A phenylalanine sits in a loop on our target, followed by a tyrosine, an asparagine and an aspartate, so that greasy and polar surfaces lie side by side. The target is a DNA primase/nucleoside triphosphatase C-terminal domain-containing protein from Bacillus, possibly just one domain of it, and our binder is a nanobody.

Here is the target: MNNEVVRSKLTEIKKLKKIIAEYENKSRKRNTQDIRSVQVFINSNYEKSFYNDTEKFVDLYNEYKEWCKENEDMYRFSVISFEYYLHDLGFDIRKVSRSSNKFVFGIRKKGDSIAPKTNL

And here is the starting nanobody: QVQLQESGGGSVQPGGSLTLSCAASGYTDGIIGMGWFRQAPGKENEGVAAIETSNGIATYADSVKGRFTISRDNAKDTVYLRMNSLKPEDTAIYYCASWVYDDDRDRIIEYWGQGTQVTVSS

Structure prediction before any mutation:
């Protein structure tokens, strides 16, 4: 195992968490009423599901931005903070196979039927 | 274009065991996970278990943890659900599912089998 690579990645993760925390603190001071907009968006529109149920990350963030506008102009977190909050809510976010896009795992949109149909 | 074929359903008494199998064919290179859902009479579909292809991580519904085990045979693109300590509430049609990455669409597509009946009654 390459311990140097693992240490380097852990250091990078720590730096990103610090940047996100500082950004969230500034946002909290400016608009404390909207601190939970990511959680409210997810709980209103999505539910936890089996790991392999996915949404494309960029599509989910774009939907979140539009949702914030439609819901009393709630505070809209940056894409970096949005990703952090999804992780904090327990969702895994990663690329698959040859895709250049990340997917959010374990999430399913409310109202989507869980196939299959009983008579098929 | 993935086809799924379930087998292994049947009738057992409470406390009994069954093993379901599901074989995938067609474009199996894109499969990133397989699993099982079920629908009991008068109830909504619910997830039972799923296994991720690349890391082997399995997920289970709370109602079946400790009683059901999902496993995968990589050589055959086949997934199994071993069901122990079966209860009447496990009676349902069990459906195999696959999650497949579609390169052309850059999306994950779900495919479903036709279902197999499991009945647990005295």

Nothing here is measured: the structures are computed, and each mutation's effect is inferred from how a model judges the interface. Residues are numbered sequentially along each chain, not by an antibody scheme.

That phenylalanine is the target's F50, and at the outset the binder's F37 and A50 rest against it. The binder's CDR3 runs from the target's N52 and D53 across to V96 and F103. Every mutation is made in the binder and compared with the current lead, the best design so far.

We begin in CDR3 with E110→R, which is expected to enhance affinity. The glutamate forms a salt bridge with the target's R108, but also sits near the like charge of the target's D53. Arginine gives up the old bridge and pairs with D53, plausibly turning a repulsion into an attraction. This becomes the current lead.

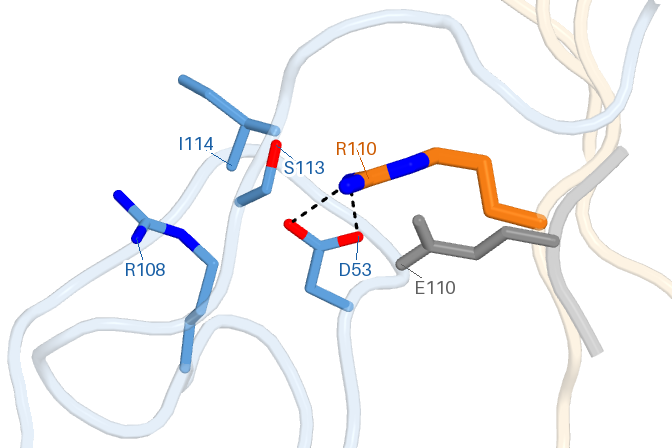
E110→R beside the target's D53 and R108, with the old side chain gray, the new one orange and target residues blue. Here and below, any dashes link polar atoms that lie close in one sampled model; the text follows the consensus of the predictions, so the two can differ.

The next step, G30→S in CDR1, is predicted to be neutral. Glycine only grazes the target's R98, and serine finds no lasting partner, so we keep the glycine.

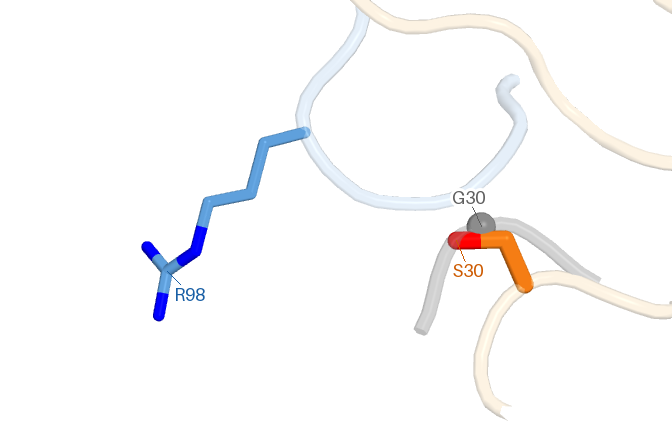
G30→S with the target's R98.

D103→Y, in CDR3, ranks about level with the current lead. The aspartate's salt bridge to the target's R98 gives way to a glancing contact. Either the bridge is worth little, or new packing by the binder's F37 and W99 makes up for it.

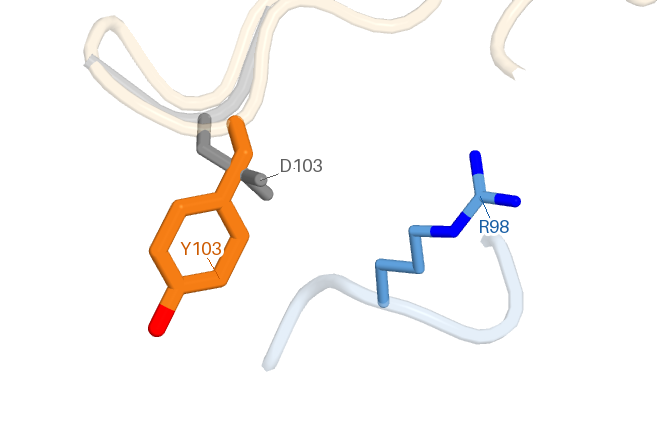
D103→Y with the target's R98.

Further along CDR3, D106→L is a poorer predicted binder. Aspartate pairs with the target's K56 and hydrogen-bonds to its S99 and N101. Leucine keeps only a backbone hydrogen bond to K56, and the binder's D103 loses its bridge too. A greasy side chain seems ill suited to these polar neighbors, and we leave it behind.

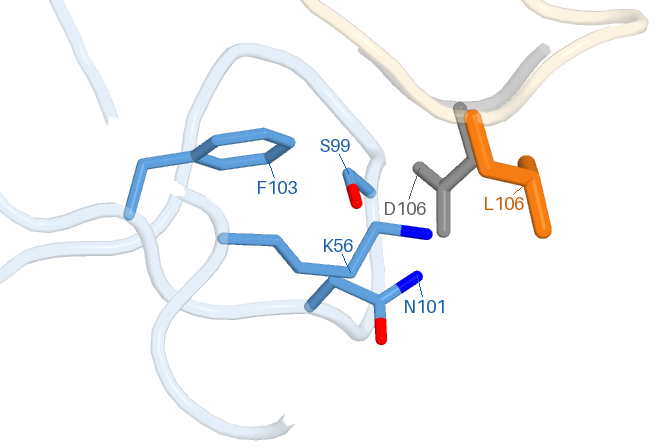
D106→L among the target's K56, S99, N101 and F103.

With D103→L, the change is predicted to be harmless. Leucine, like tyrosine, merely brushes the target's R98, which again suggests that the salt bridge is dispensable.

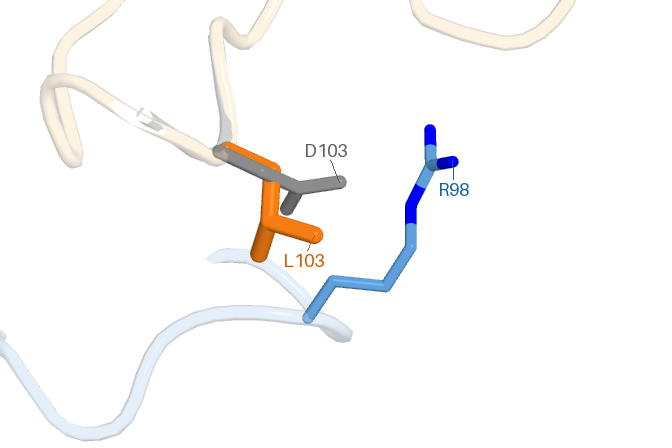
D103→L with the target's R98.

D103→N is also predicted to be neutral. Asparagine keeps the aspartate's shape without its charge, and hardly reaches the target's R98. Aromatic, aliphatic and polar replacements all fare alike, so the aspartate stays.

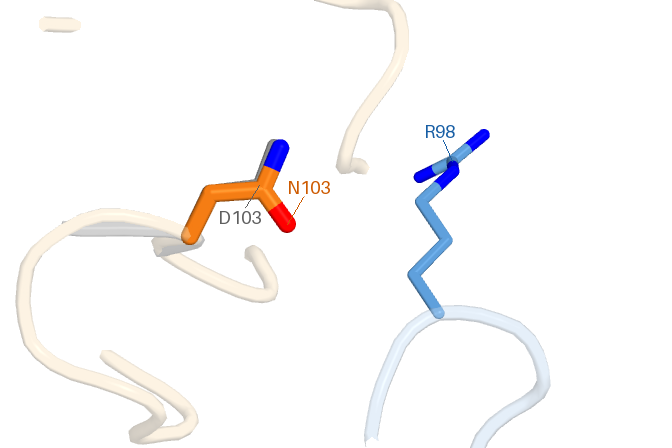
D103→N with the target's R98.

Now take W99→L in CDR3, which is expected to leave affinity about unchanged. Tryptophan lies against the target's Y51 and N52, hydrogen-bonding to the N52 backbone and to D53. Leucine retains only the packing on N52. The binder's F37 and R110 pick up contacts with that asparagine, which may compensate. We keep the tryptophan.

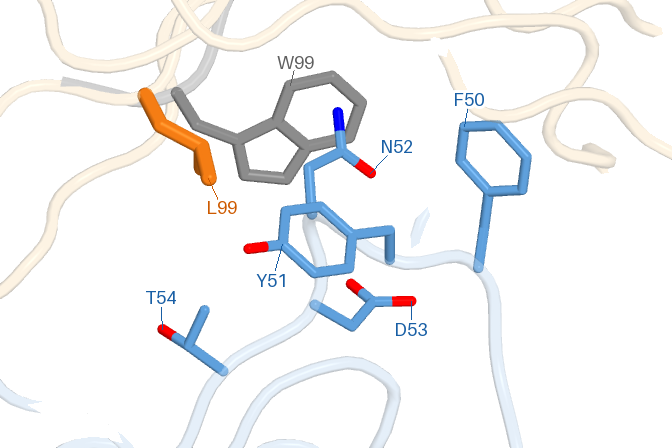
W99→L beside the target's F50, Y51, N52 and D53.

R107→L, also in CDR3, is predicted to be strongly deleterious. In the current lead this arginine scarcely touches the target's F103, yet with leucine the model cannot place the nanobody reliably. The contacts don't explain this. The arginine may support the loop's shape, and it stays.

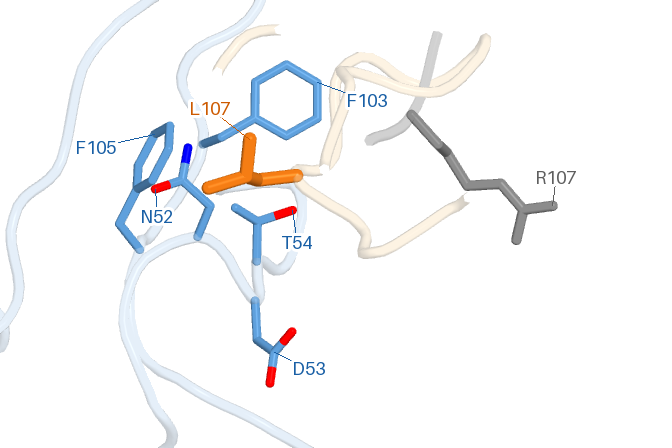
R107→L, overlaid on the earlier design's pose, with the target's D53, T54, F103 and F105.

Next door, I108→Y ranks higher. Isoleucine packs against the target's T54, F103 and F105, and tyrosine keeps these while also reaching V96. A broad ring probably covers this largely hydrophobic patch more fully. The pose shifts too: the binder's F37 and N45 engage the target's R108, while the binder's E52 and Y101 shed some contacts, so the gain may not be purely local. We carry Y108 forward alongside R110.

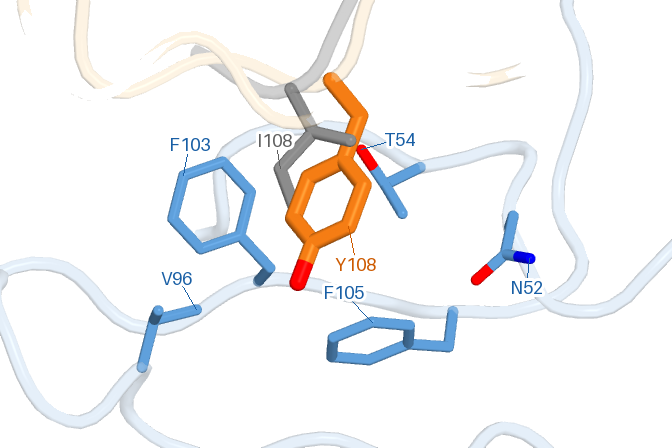
I108→Y against the target's T54, V96, F103 and F105.

R110→Y is expected to reduce affinity sharply. In the current lead, the arginine bridges to the target's D53 and D112, although it lies near the target's positive R108. Tyrosine cannot form salt bridges, and no convincing pose emerges. This acidic spot appears to call for a positive charge, and the arginine remains.

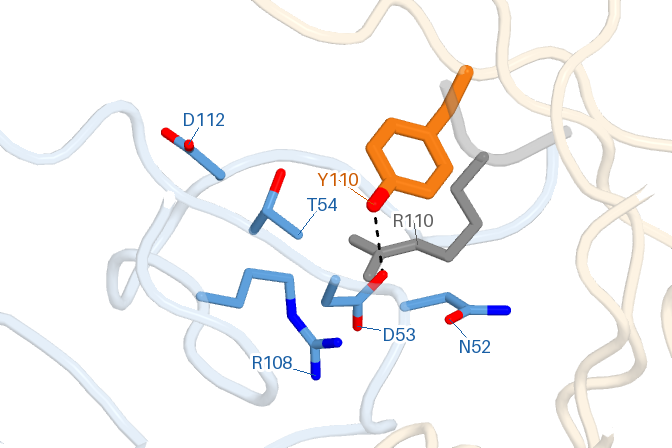
R110→Y near the target's D53, R108 and D112.

In CDR2, A50→S is predicted to be very harmful. Both side chains pack against the target's F50, though elsewhere the binder's F37 loses the target's R108 and the binder's D106 loses the target's F103. A hydroxyl may be unwelcome against the phenyl ring, but the contacts hardly account for so large a drop. We keep alanine.

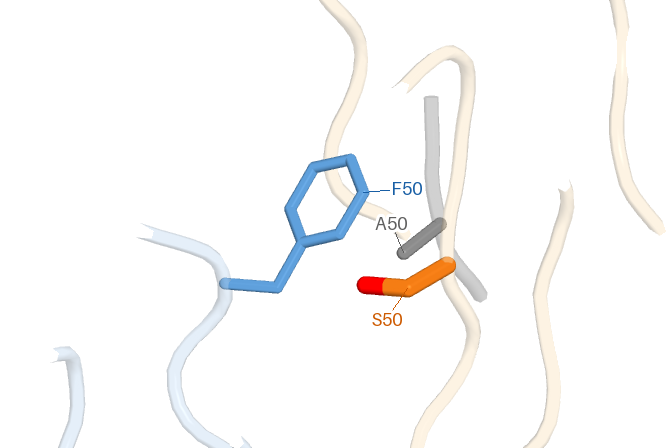
A50→S against the target's F50.

Reversing a charge with D106→K is predicted to be neutral. Here the aspartate hydrogen-bonds to the target's K56, S99 and N101 and rests on its F103, whereas lysine only skims K56, N101 and F103. So the negative charge seems unnecessary. Polarity may be what separates lysine from leucine, though they were tried on different leads. The aspartate stays.

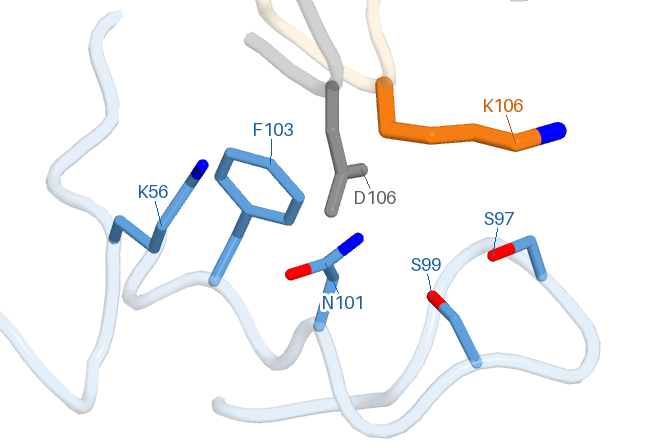
D106→K among the target's K56, S99, N101 and F103.

R110→K gives a better predicted binder. Lysine keeps the bridge to the target's D53, loses the one to D112, and still lies near the target's R108. Meanwhile the binder's Y101 gains packing on the target's F103, and the binder's D106 trades hydrogen bonds with K56 and S99 for contacts with S100 and the N101 backbone. Perhaps the slimmer cation lets CDR3 settle more comfortably. The current lead now carries Y108 and K110.

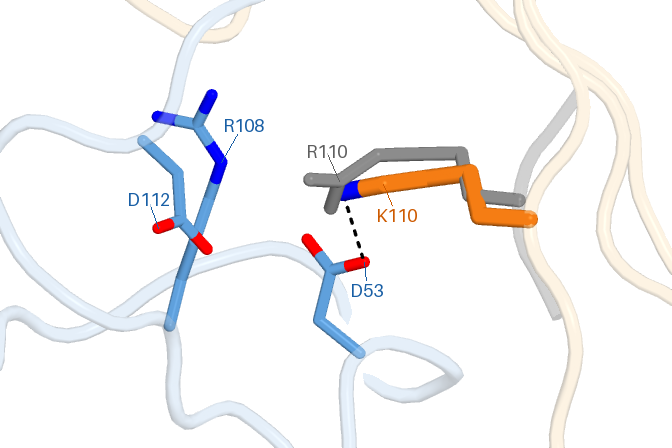
R110→K with the target's D53, R108 and D112.

On this lead, W99→F ranks far lower. Tryptophan now packs on the target's F50, N52 and D53 and donates a hydrogen bond to D53. Phenylalanine is smaller, has no such donor, and yields no dependable pose. Since leucine was tolerated earlier, the need for tryptophan may have grown as the pose changed.

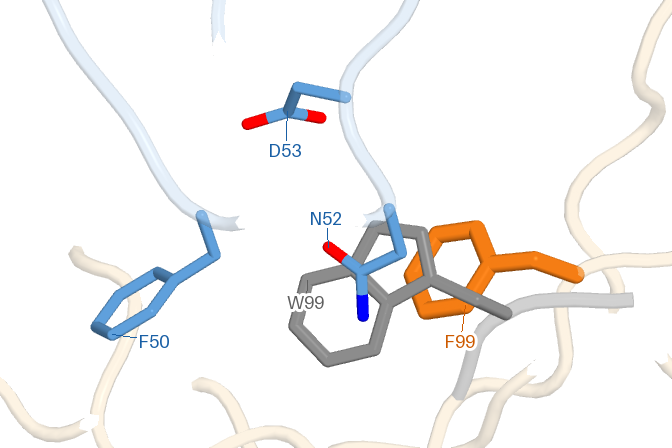
W99→F beside the target's F50, N52 and D53.

Y101→I, in CDR3, is a much poorer predicted binder. Tyrosine spans the target's V96 and F103, while isoleucine reaches only V96, and the pose moves. The short, branched side chain probably cannot replace a ring across this patch, so tyrosine stays.

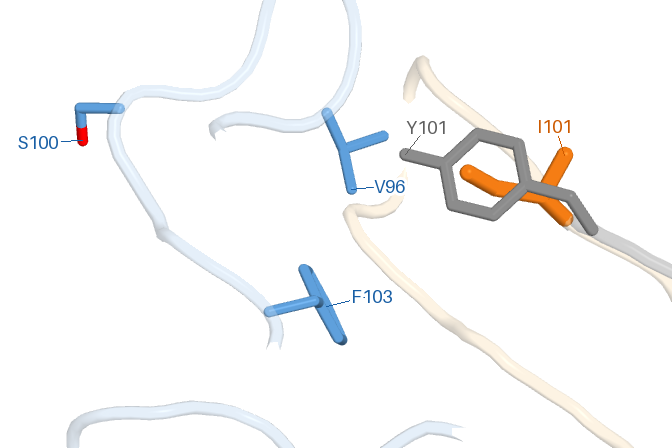
Y101→I with the target's V96, S100 and F103.

Back in CDR1, G30→D is predicted to be deleterious. Neither residue holds a steady contact with the target, so there is no direct explanation. The binder's D106 swings from the target's S100 and F103 toward K56, hinting at an indirect effect, and new salt bridges by the binder's D103 and D106 do not make up the loss. We keep glycine.

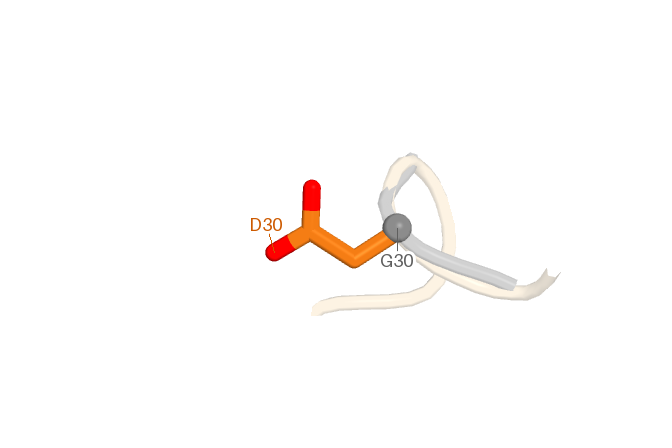
G30→D, with no target residue near enough to be drawn.

W99→R is expected to reduce affinity greatly. Arginine makes a salt bridge with the target's D53 and a hydrogen bond to the N52 backbone, which looks attractive. But it lacks tryptophan's packing on the target's F50, and the binder's F37 loses that ring as well. In this pose, covering F50 seems to matter more than another charge pair.

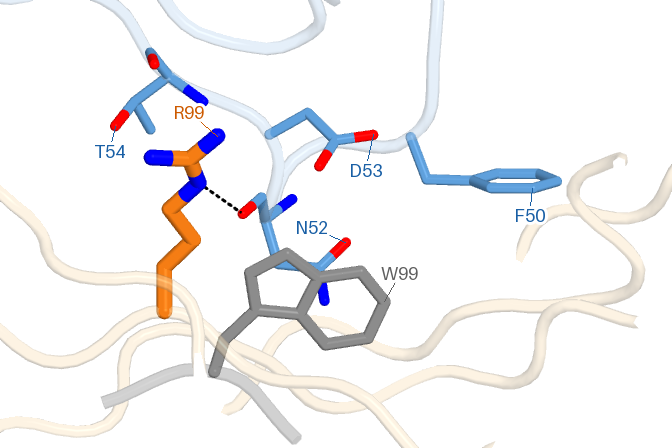
W99→R beside the target's F50, N52 and D53.

The best design overall therefore differs from the start by I108→Y and E110→K, the latter reached by way of arginine. It ranks far higher than the starting nanobody, though its predicted interface is only moderately confident.

Here is its sequence: QVQLQESGGGSVQPGGSLTLSCAASGYTDGIIGMGWFRQAPGKENEGVAAIETSNGIATYADSVKGRFTISRDNAKDTVYLRMNSLKPEDTAIYYCASWVYDDDRDRYIKYWGQGTQVTVSS

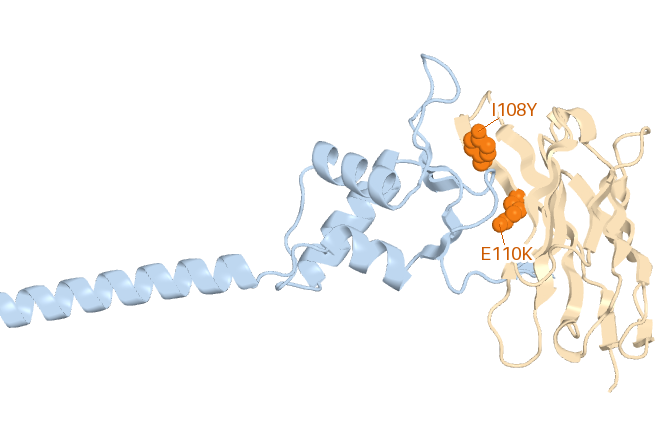
The final complex, with the target pale blue, the binder pale orange and the side chains that differ from the start as orange spheres.

So what does this target want? The predictions favor covering two hydrophobic areas. The target's F50 is met by the binder's F37, A50, T59 and W99, with alanine preferred to serine at 50 and, in the final pose, tryptophan preferred at 99. The patch around the target's V96 and F103 favors aromatic rings, supplied by the binder's Y101 and Y108. Opposite the target's D53, binder position 110 does best with a positive charge, lysine ahead of arginine. The binder's N45, Y95 and W112 add framework contacts around the target's I114, though no step tests them.

The predictions also favor keeping the binder's R107, despite its slight contact, and a polar residue at 106, while position 103 accepts varied side chains. They argue against glutamate or tyrosine at 110, leucine at 106 or 107, isoleucine at 101, phenylalanine or arginine at 99, and aspartate at 30. Above all, they favor well-covered hydrophobic surfaces and one well-placed charge over simply adding salt bridges.